Q: The target is a TraR/DksA family transcriptional regulator: MNSDRLETIRATLLLRQQELQEQARAGAEDEKPVELDQQRVGRLSRMDAMQAQAMSSEIGRRREVELARIGSALGRIDSGDYGYCVRCEEEIGEKRLEIDPAAPLCVDCAQRSENRGR

The starting antibody Fv, numbered sequentially along each chain, is: VH: EVQLVESGGGLVKPGGSLRLSCAASGFTIGSSSMHWVRQTPEKRLEWVATIMMFGGSTYFPDSVKGRFTISRDNAKNSLYLQMNSLRAEDTAVYYCARTVRYKNSGIVIPMDVWGQGTTVTVSS VL: DIVMTQTPLSLSVTPGQPASISCKSSQRLLNSNGNNRLNWYLQKPGQSPQLLIYYASNRFSGVPDRFSGSGSGTDFTLKISRVEAEDVGVYYCMQDLDGLRTFGGGTKVEIK

A model of the two together, with the target as the first chain:
Amino acid sequence: MNSDRLETIRATLLLRQQELQEQARAGAEDEKPVELDQQRVGRLSRMDAMQAQAMSSEIGRRREVELARIGSALGRIDSGDYGYCVRCEEEIGEKRLEIDPAAPLCVDCAQRSENRGR
Amino acid sequence: EVQLVESGGGLVKPGGSLRLSCAASGFTIGSSSMHWVRQTPEKRLEWVATIMMFGGSTYFPDSVKGRFTISRDNAKNSLYLQMNSLRAEDTAVYYCARTVRYKNSGIVIPMDVWGQGTTVTVSS
Amino acid sequence: DIVMTQTPLSLSVTPGQPASISCKSSQRLLNSNGNNRLNWYLQKPGQSPQLLIYYASNRFSGVPDRFSGSGSGTDFTLKISRVEAEDVGVYYCMQDLDGLRTFGGGTKVEIK
């Protein structure tokens, strides 16, 4: 993979990283514990608030996973190992990297990992 | 010259544990994928563990998953296999081996260097 | 797991004659990059295994040109054009398609 291509991918990953970091700051305010006034709200309203907090916490977990993937991919660019499967070490298909530039696995390894419950 | 030297084999009772070591020289162990492969008394070869260079992901076949752990110490240039809950069928000569990827061509050369092996016997 | 089946289990060869070893896999070993992830190893008496062929047909560095690999998909062959005394040992095929490696049962080659 040539250096112009790698710098385009790096820029894409850095932009996505920045977007997720900004979302994390905004989401941290939404993830604060819900303060419930039991005298004014019924049990159903309290359940709705707790469900909204659970969804916000799940969004935060998914964001942290994606940030870790992006950080790892940026590290592989720096070490010169970007574009190779971290399991079998063969090249990852170009179309796969176009769709998901942070992908760590080739199609074959991703498929086998899925089938074995990984 | 690239060399791998295994140690730590021995006789152990079923249910016991052993830790195998593999000392690498002539290359940096953290720059290669590393494996443990065992050879049974019937001369069958069985892959039992891999640790990858990228992020240190580990892989095992079902026969040893949950009982064996693979690790490396880059400062000591050494690879380890921790074997727990050992069974008679784990009796084998244990080899460490490396896989190298060439950056220019992207070619993967699987298990191009092997050690000389260390013998593990699991018997009452 | 991908099962690797080698035939024959053993063969006895007159020096200077060819030998042929078959390896069949339970699944196709051709990956998305067009590489057949099938490798051949020789274990000489008293030694550890050594790599002969990778990607089905590529000779590893230092391997004599009398060794050749062929095949694709599920059927693979190792040929020795003229067997020599130092070729005695057990030959193994191995697949590493997705990092979950399995070996064939081995083929013992002897000189008669």

A: All structures and effects on binding discussed here are computed, not measured.

Q: What does heavy-chain M53Y do?

A: It ranks about level with the starting design, which remains the baseline. Methionine only grazes target D81 and E89, whereas tyrosine rests against both and hydrogen-bonds to D81, without evident benefit.

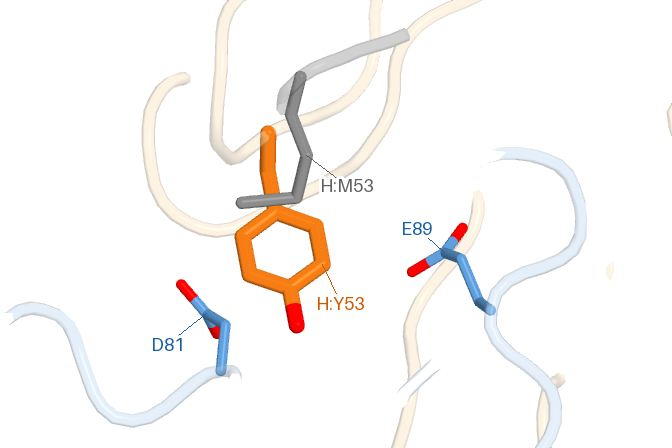
Heavy-chain M53Y beside target D81 and E89, with the old side chain gray, the new one orange and target residues blue. These views use one predicted model apiece and draw its polar contacts as dashes; the text counts only contacts that most of the models share.

Q: And heavy-chain R101Y with light-chain L100W?

A: This variant ranks far lower and has no reliable pose. In the baseline, the arginine forms a salt bridge with target D81 and lies against Y84 and E89, while the leucine touches target R116. Losing positive charge may hurt, but either substitution could be responsible.

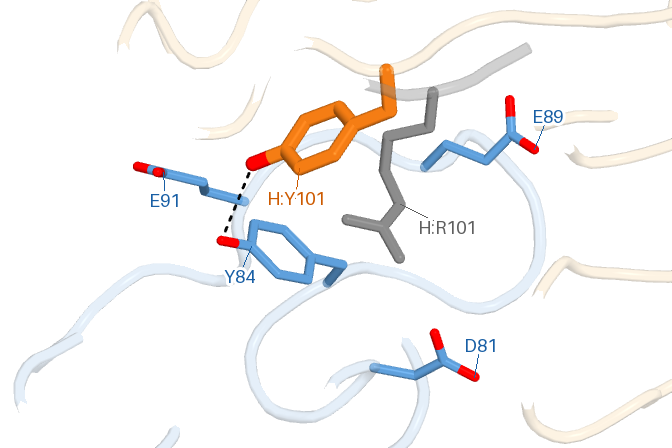
Heavy-chain R101Y with target D81, Y84 and E89.

Q: What about light-chain N31Y and N33F?

A: They rank far lower, again without a dependable pose. Both CDR-L1 asparagines hydrogen-bond to target E90, and N33 also to the backbone of target E91. Bulky rings plausibly fit this polar site poorly.

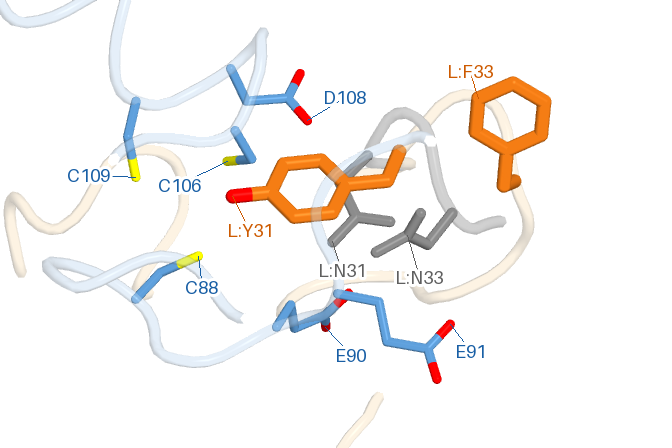
Light-chain N31Y and N33F, overlaid on the baseline pose, near target E90, E91 and D108.

Q: How does heavy-chain M53R fare?

A: Its rank is essentially unchanged. A glancing contact becomes a salt bridge with target D81, which perhaps only repays the cost of stripping water from the charges.

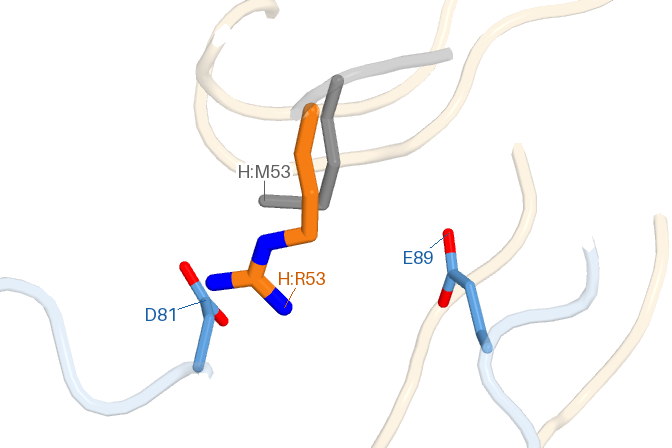
Heavy-chain M53R with target D81 and E89.

Q: And light-chain N33H?

A: That ranks lower. Histidine keeps the bond to the target E91 backbone but merely leans on E90, and light-chain N35 loses its E90 hydrogen bond too. Packing seems a poor replacement for bonding to this carboxylate.

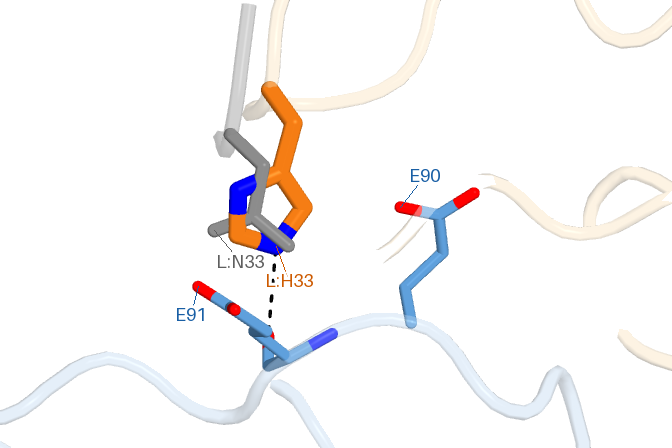
Light-chain N33H beside target E90 and E91.

Q: What happens with heavy-chain M52R and M53R together?

A: The ranking hardly moves, so the baseline stays. Both arginines pair with target D81 and E89, and position 52, formerly a packing contact, also hydrogen-bonds to the target backbone at C85 and V86. Extra polar contacts need not improve predicted binding.

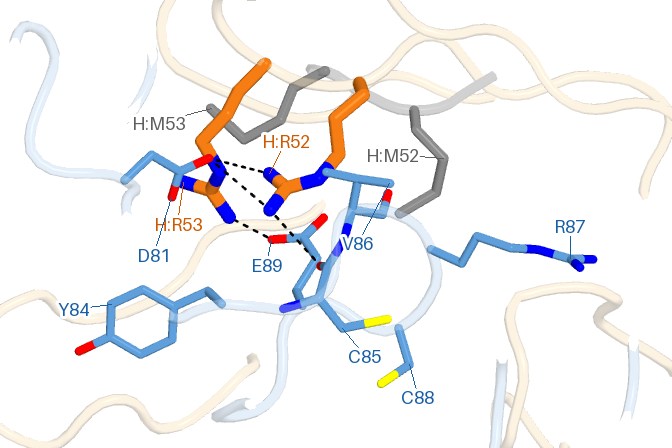
Heavy-chain M52R and M53R near target D81, C85, V86 and E89.

Q: What about light-chain N31K?

A: It ranks higher and becomes the baseline. Lysine trades the hydrogen bond to target E90 for packing against E90 and D108, where positive charge probably suits the acidic surroundings. Elsewhere, light-chain R37 bonds to the target C88 backbone, and light-chain D98 pairs with target R116.

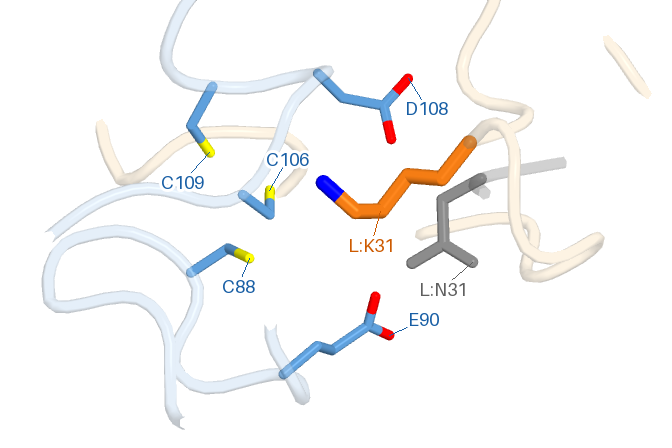
Light-chain N31K with target E90 and D108.

Q: And heavy-chain G30I with light-chain G99E?

A: The pair ranks higher, and both join the baseline. Heavy-chain position 30 makes no lasting target contact before or after. In CDR-L3, glutamate forms a salt bridge with target R87, which glycine scarcely reached. That is the likelier cause, though it is not isolated.

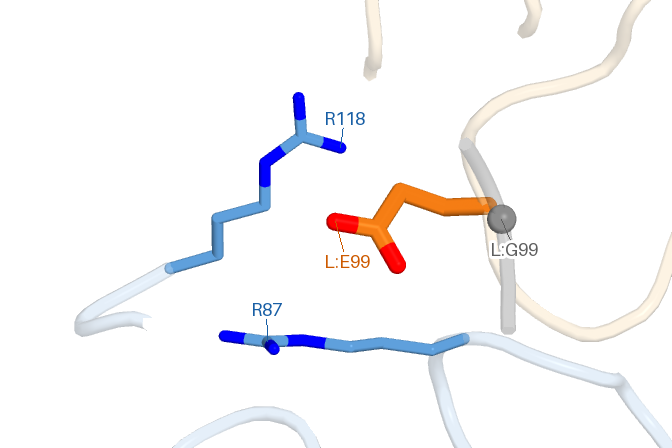
Light-chain G99E near target R87 and R118.

Q: What comes of light-chain N58D with E99G?

A: The variant ranks lower. Position 58 stays clear of the target, while restoring glycine removes the salt bridge to target R87. This supports a role for the glutamate, although N58D could also contribute.

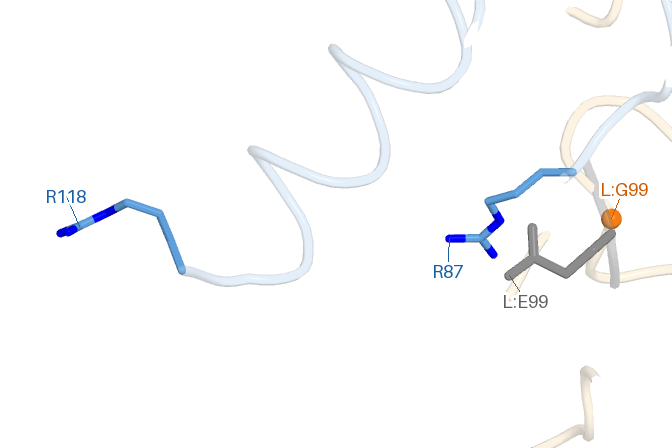
Light-chain E99G near target R87 and R118.

Q: How about heavy-chain S33K?

A: It ranks far lower. Serine's hydrogen bond to target E89 becomes a salt bridge, but heavy-chain M52 loses its packing there, and heavy-chain Y59 and R101 lose bonds to the target backbone. Lysine may be too long, displacing its neighbours.

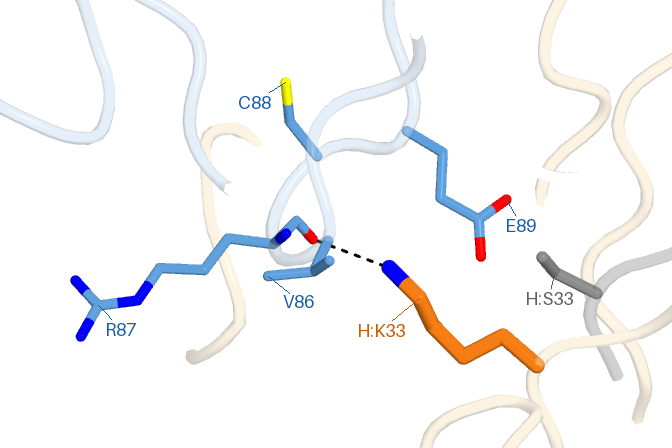
Heavy-chain S33K with target R87 and E89.

Q: And heavy-chain V108D with light-chain N33K?

A: Together they rank far lower, with no trustworthy pose. The baseline valine sits against target E89 and E90, where aspartate would probably be repelled. However, the asparagine that bonds to target E90 is also gone, so the cause is uncertain.

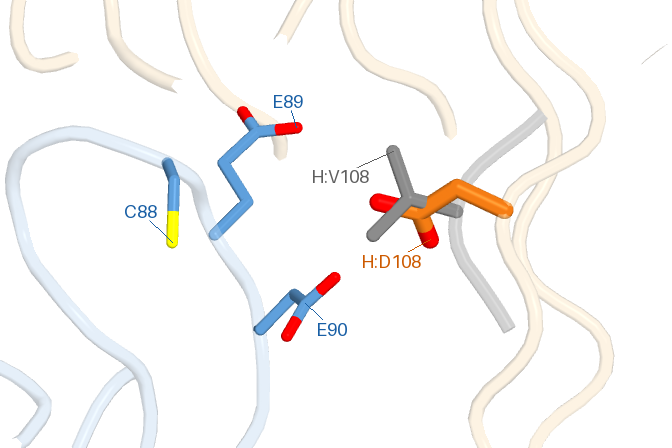
Heavy-chain V108D beside target C88, E89 and E90.

Q: What does light-chain K31R do?

A: It ranks far lower despite keeping the charge. The baseline lysine pairs with target E90, and arginine pairs with D108 as well. Yet light-chain N35 and Y55 lose their hydrogen bonds to target E90, and light-chain R37 loses its bond to target C88. The larger head group appears to disrupt this network.

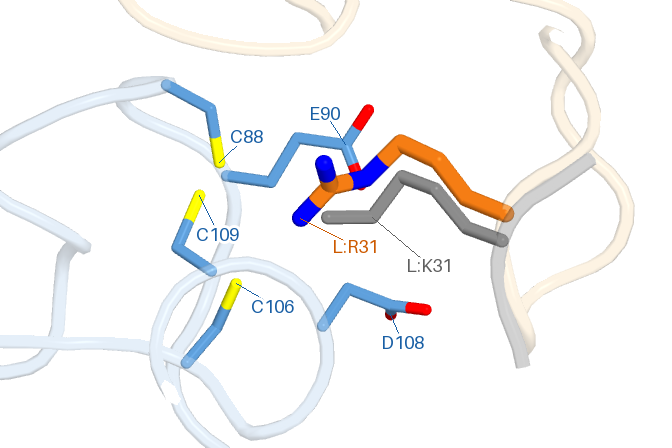
Light-chain K31R with target C88, E90 and D108.

Q: And heavy-chain Y59F with R101S?

A: This combination ranks lower. Phenylalanine lacks the hydroxyl that bonds to the target V86 backbone, and serine gives up arginine's salt bridge to target D81 and packing against Y84. Either loss could matter.

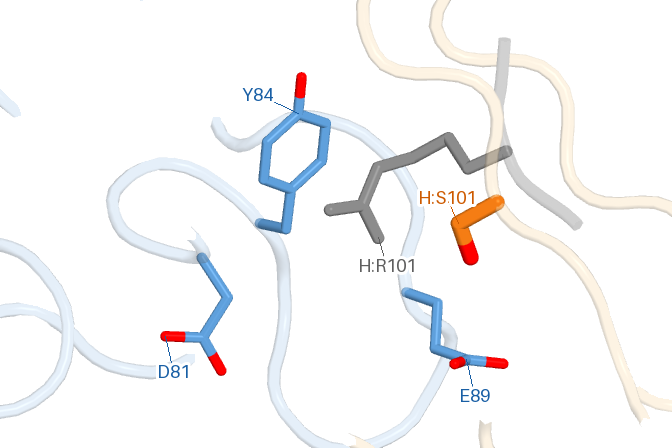
Heavy-chain R101S near target D81, Y84 and E89.

Q: What about heavy-chain M53P with S57Y?

A: They rank higher, giving a new baseline. Proline, like methionine, only brushes target D81 and E89. Where serine had no stable contact, tyrosine hydrogen-bonds to target S72 and R76 and covers V86. Heavy-chain D62 also pairs with target R118. The ring is the more visible explanation, but proline may help shape CDR-H2.

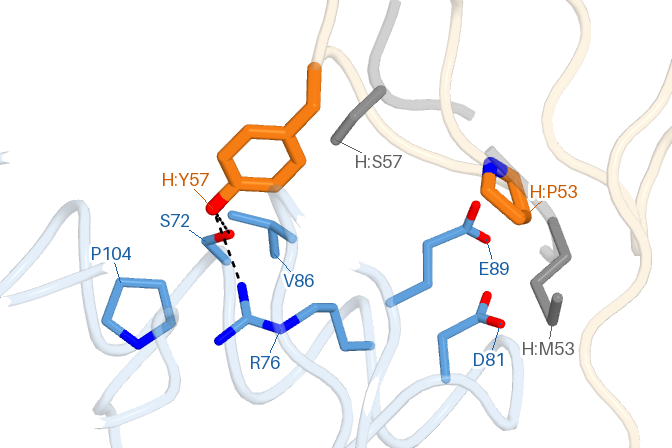
Heavy-chain S57Y and M53P with target S72, R76, D81, V86 and E89.

Q: And heavy-chain Y57F?

A: It ranks about the same, so tyrosine stays. Phenylalanine loses the bonds to target S72 and R76 but still covers V86, suggesting that the ring matters more than its hydroxyl.

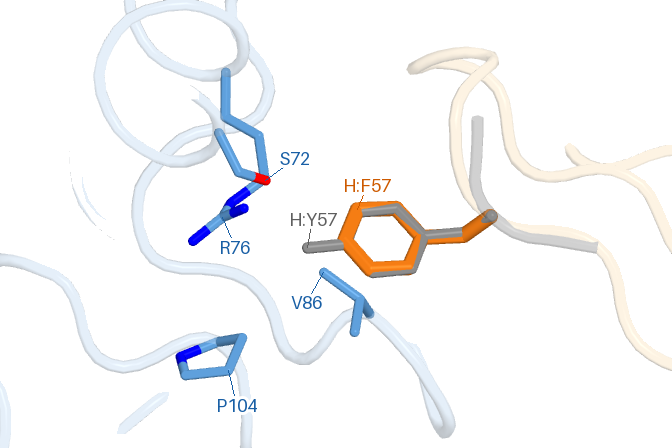
Heavy-chain Y57F beside target S72, R76 and V86.

Q: Which design is best overall?

A: The one carrying heavy-chain G30I, M53P and S57Y with light-chain N31K and G99E. It ranks far higher than the start, with a confidently predicted interface: VH: EVQLVESGGGLVKPGGSLRLSCAASGFTIISSSMHWVRQTPEKRLEWVATIMPFGGYTYFPDSVKGRFTISRDNAKNSLYLQMNSLRAEDTAVYYCARTVRYKNSGIVIPMDVWGQGTTVTVSS VL: DIVMTQTPLSLSVTPGQPASISCKSSQRLLKSNGNNRLNWYLQKPGQSPQLLIYYASNRFSGVPDRFSGSGSGTDFTLKISRVEAEDVGVYYCMQDLDELRTFGGGTKVEIK

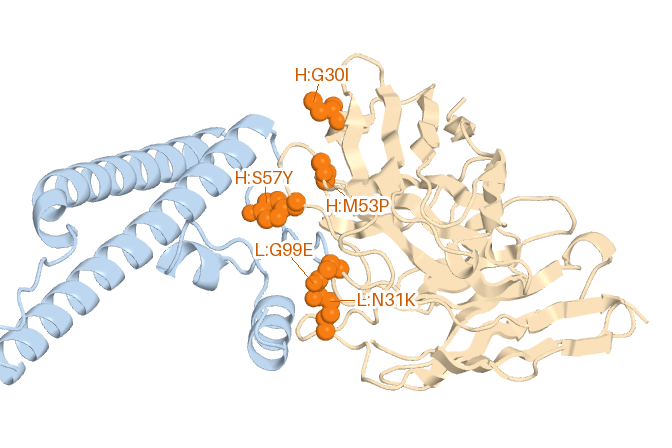
The final complex, with the target pale blue, the binder pale orange and side chains that differ from the start as orange spheres.

Q: What does this target want from a binder?

A: The predictions favor an intact polar network around target E90, supplied by light-chain N33, N35, R37 and Y55, with lysine at light-chain 31 beside target D108. Around target D81 and E89, they favor a small hydrogen-bonding residue at heavy-chain 33 and, judging from paired substitutions, keeping heavy-chain R101 and V108. Target V86 appears to suit aromatic rings at heavy-chain 57 and 59, and target R87 an acidic residue at light-chain 99.

They disfavor bulky replacements around target E90, lysine at heavy-chain 33 and probably negative charge facing target E89 and E90. Added salt bridges from heavy-chain 52 and 53 bring no clear predicted gain, and elsewhere they seem a poor trade when established hydrogen-bond networks give way.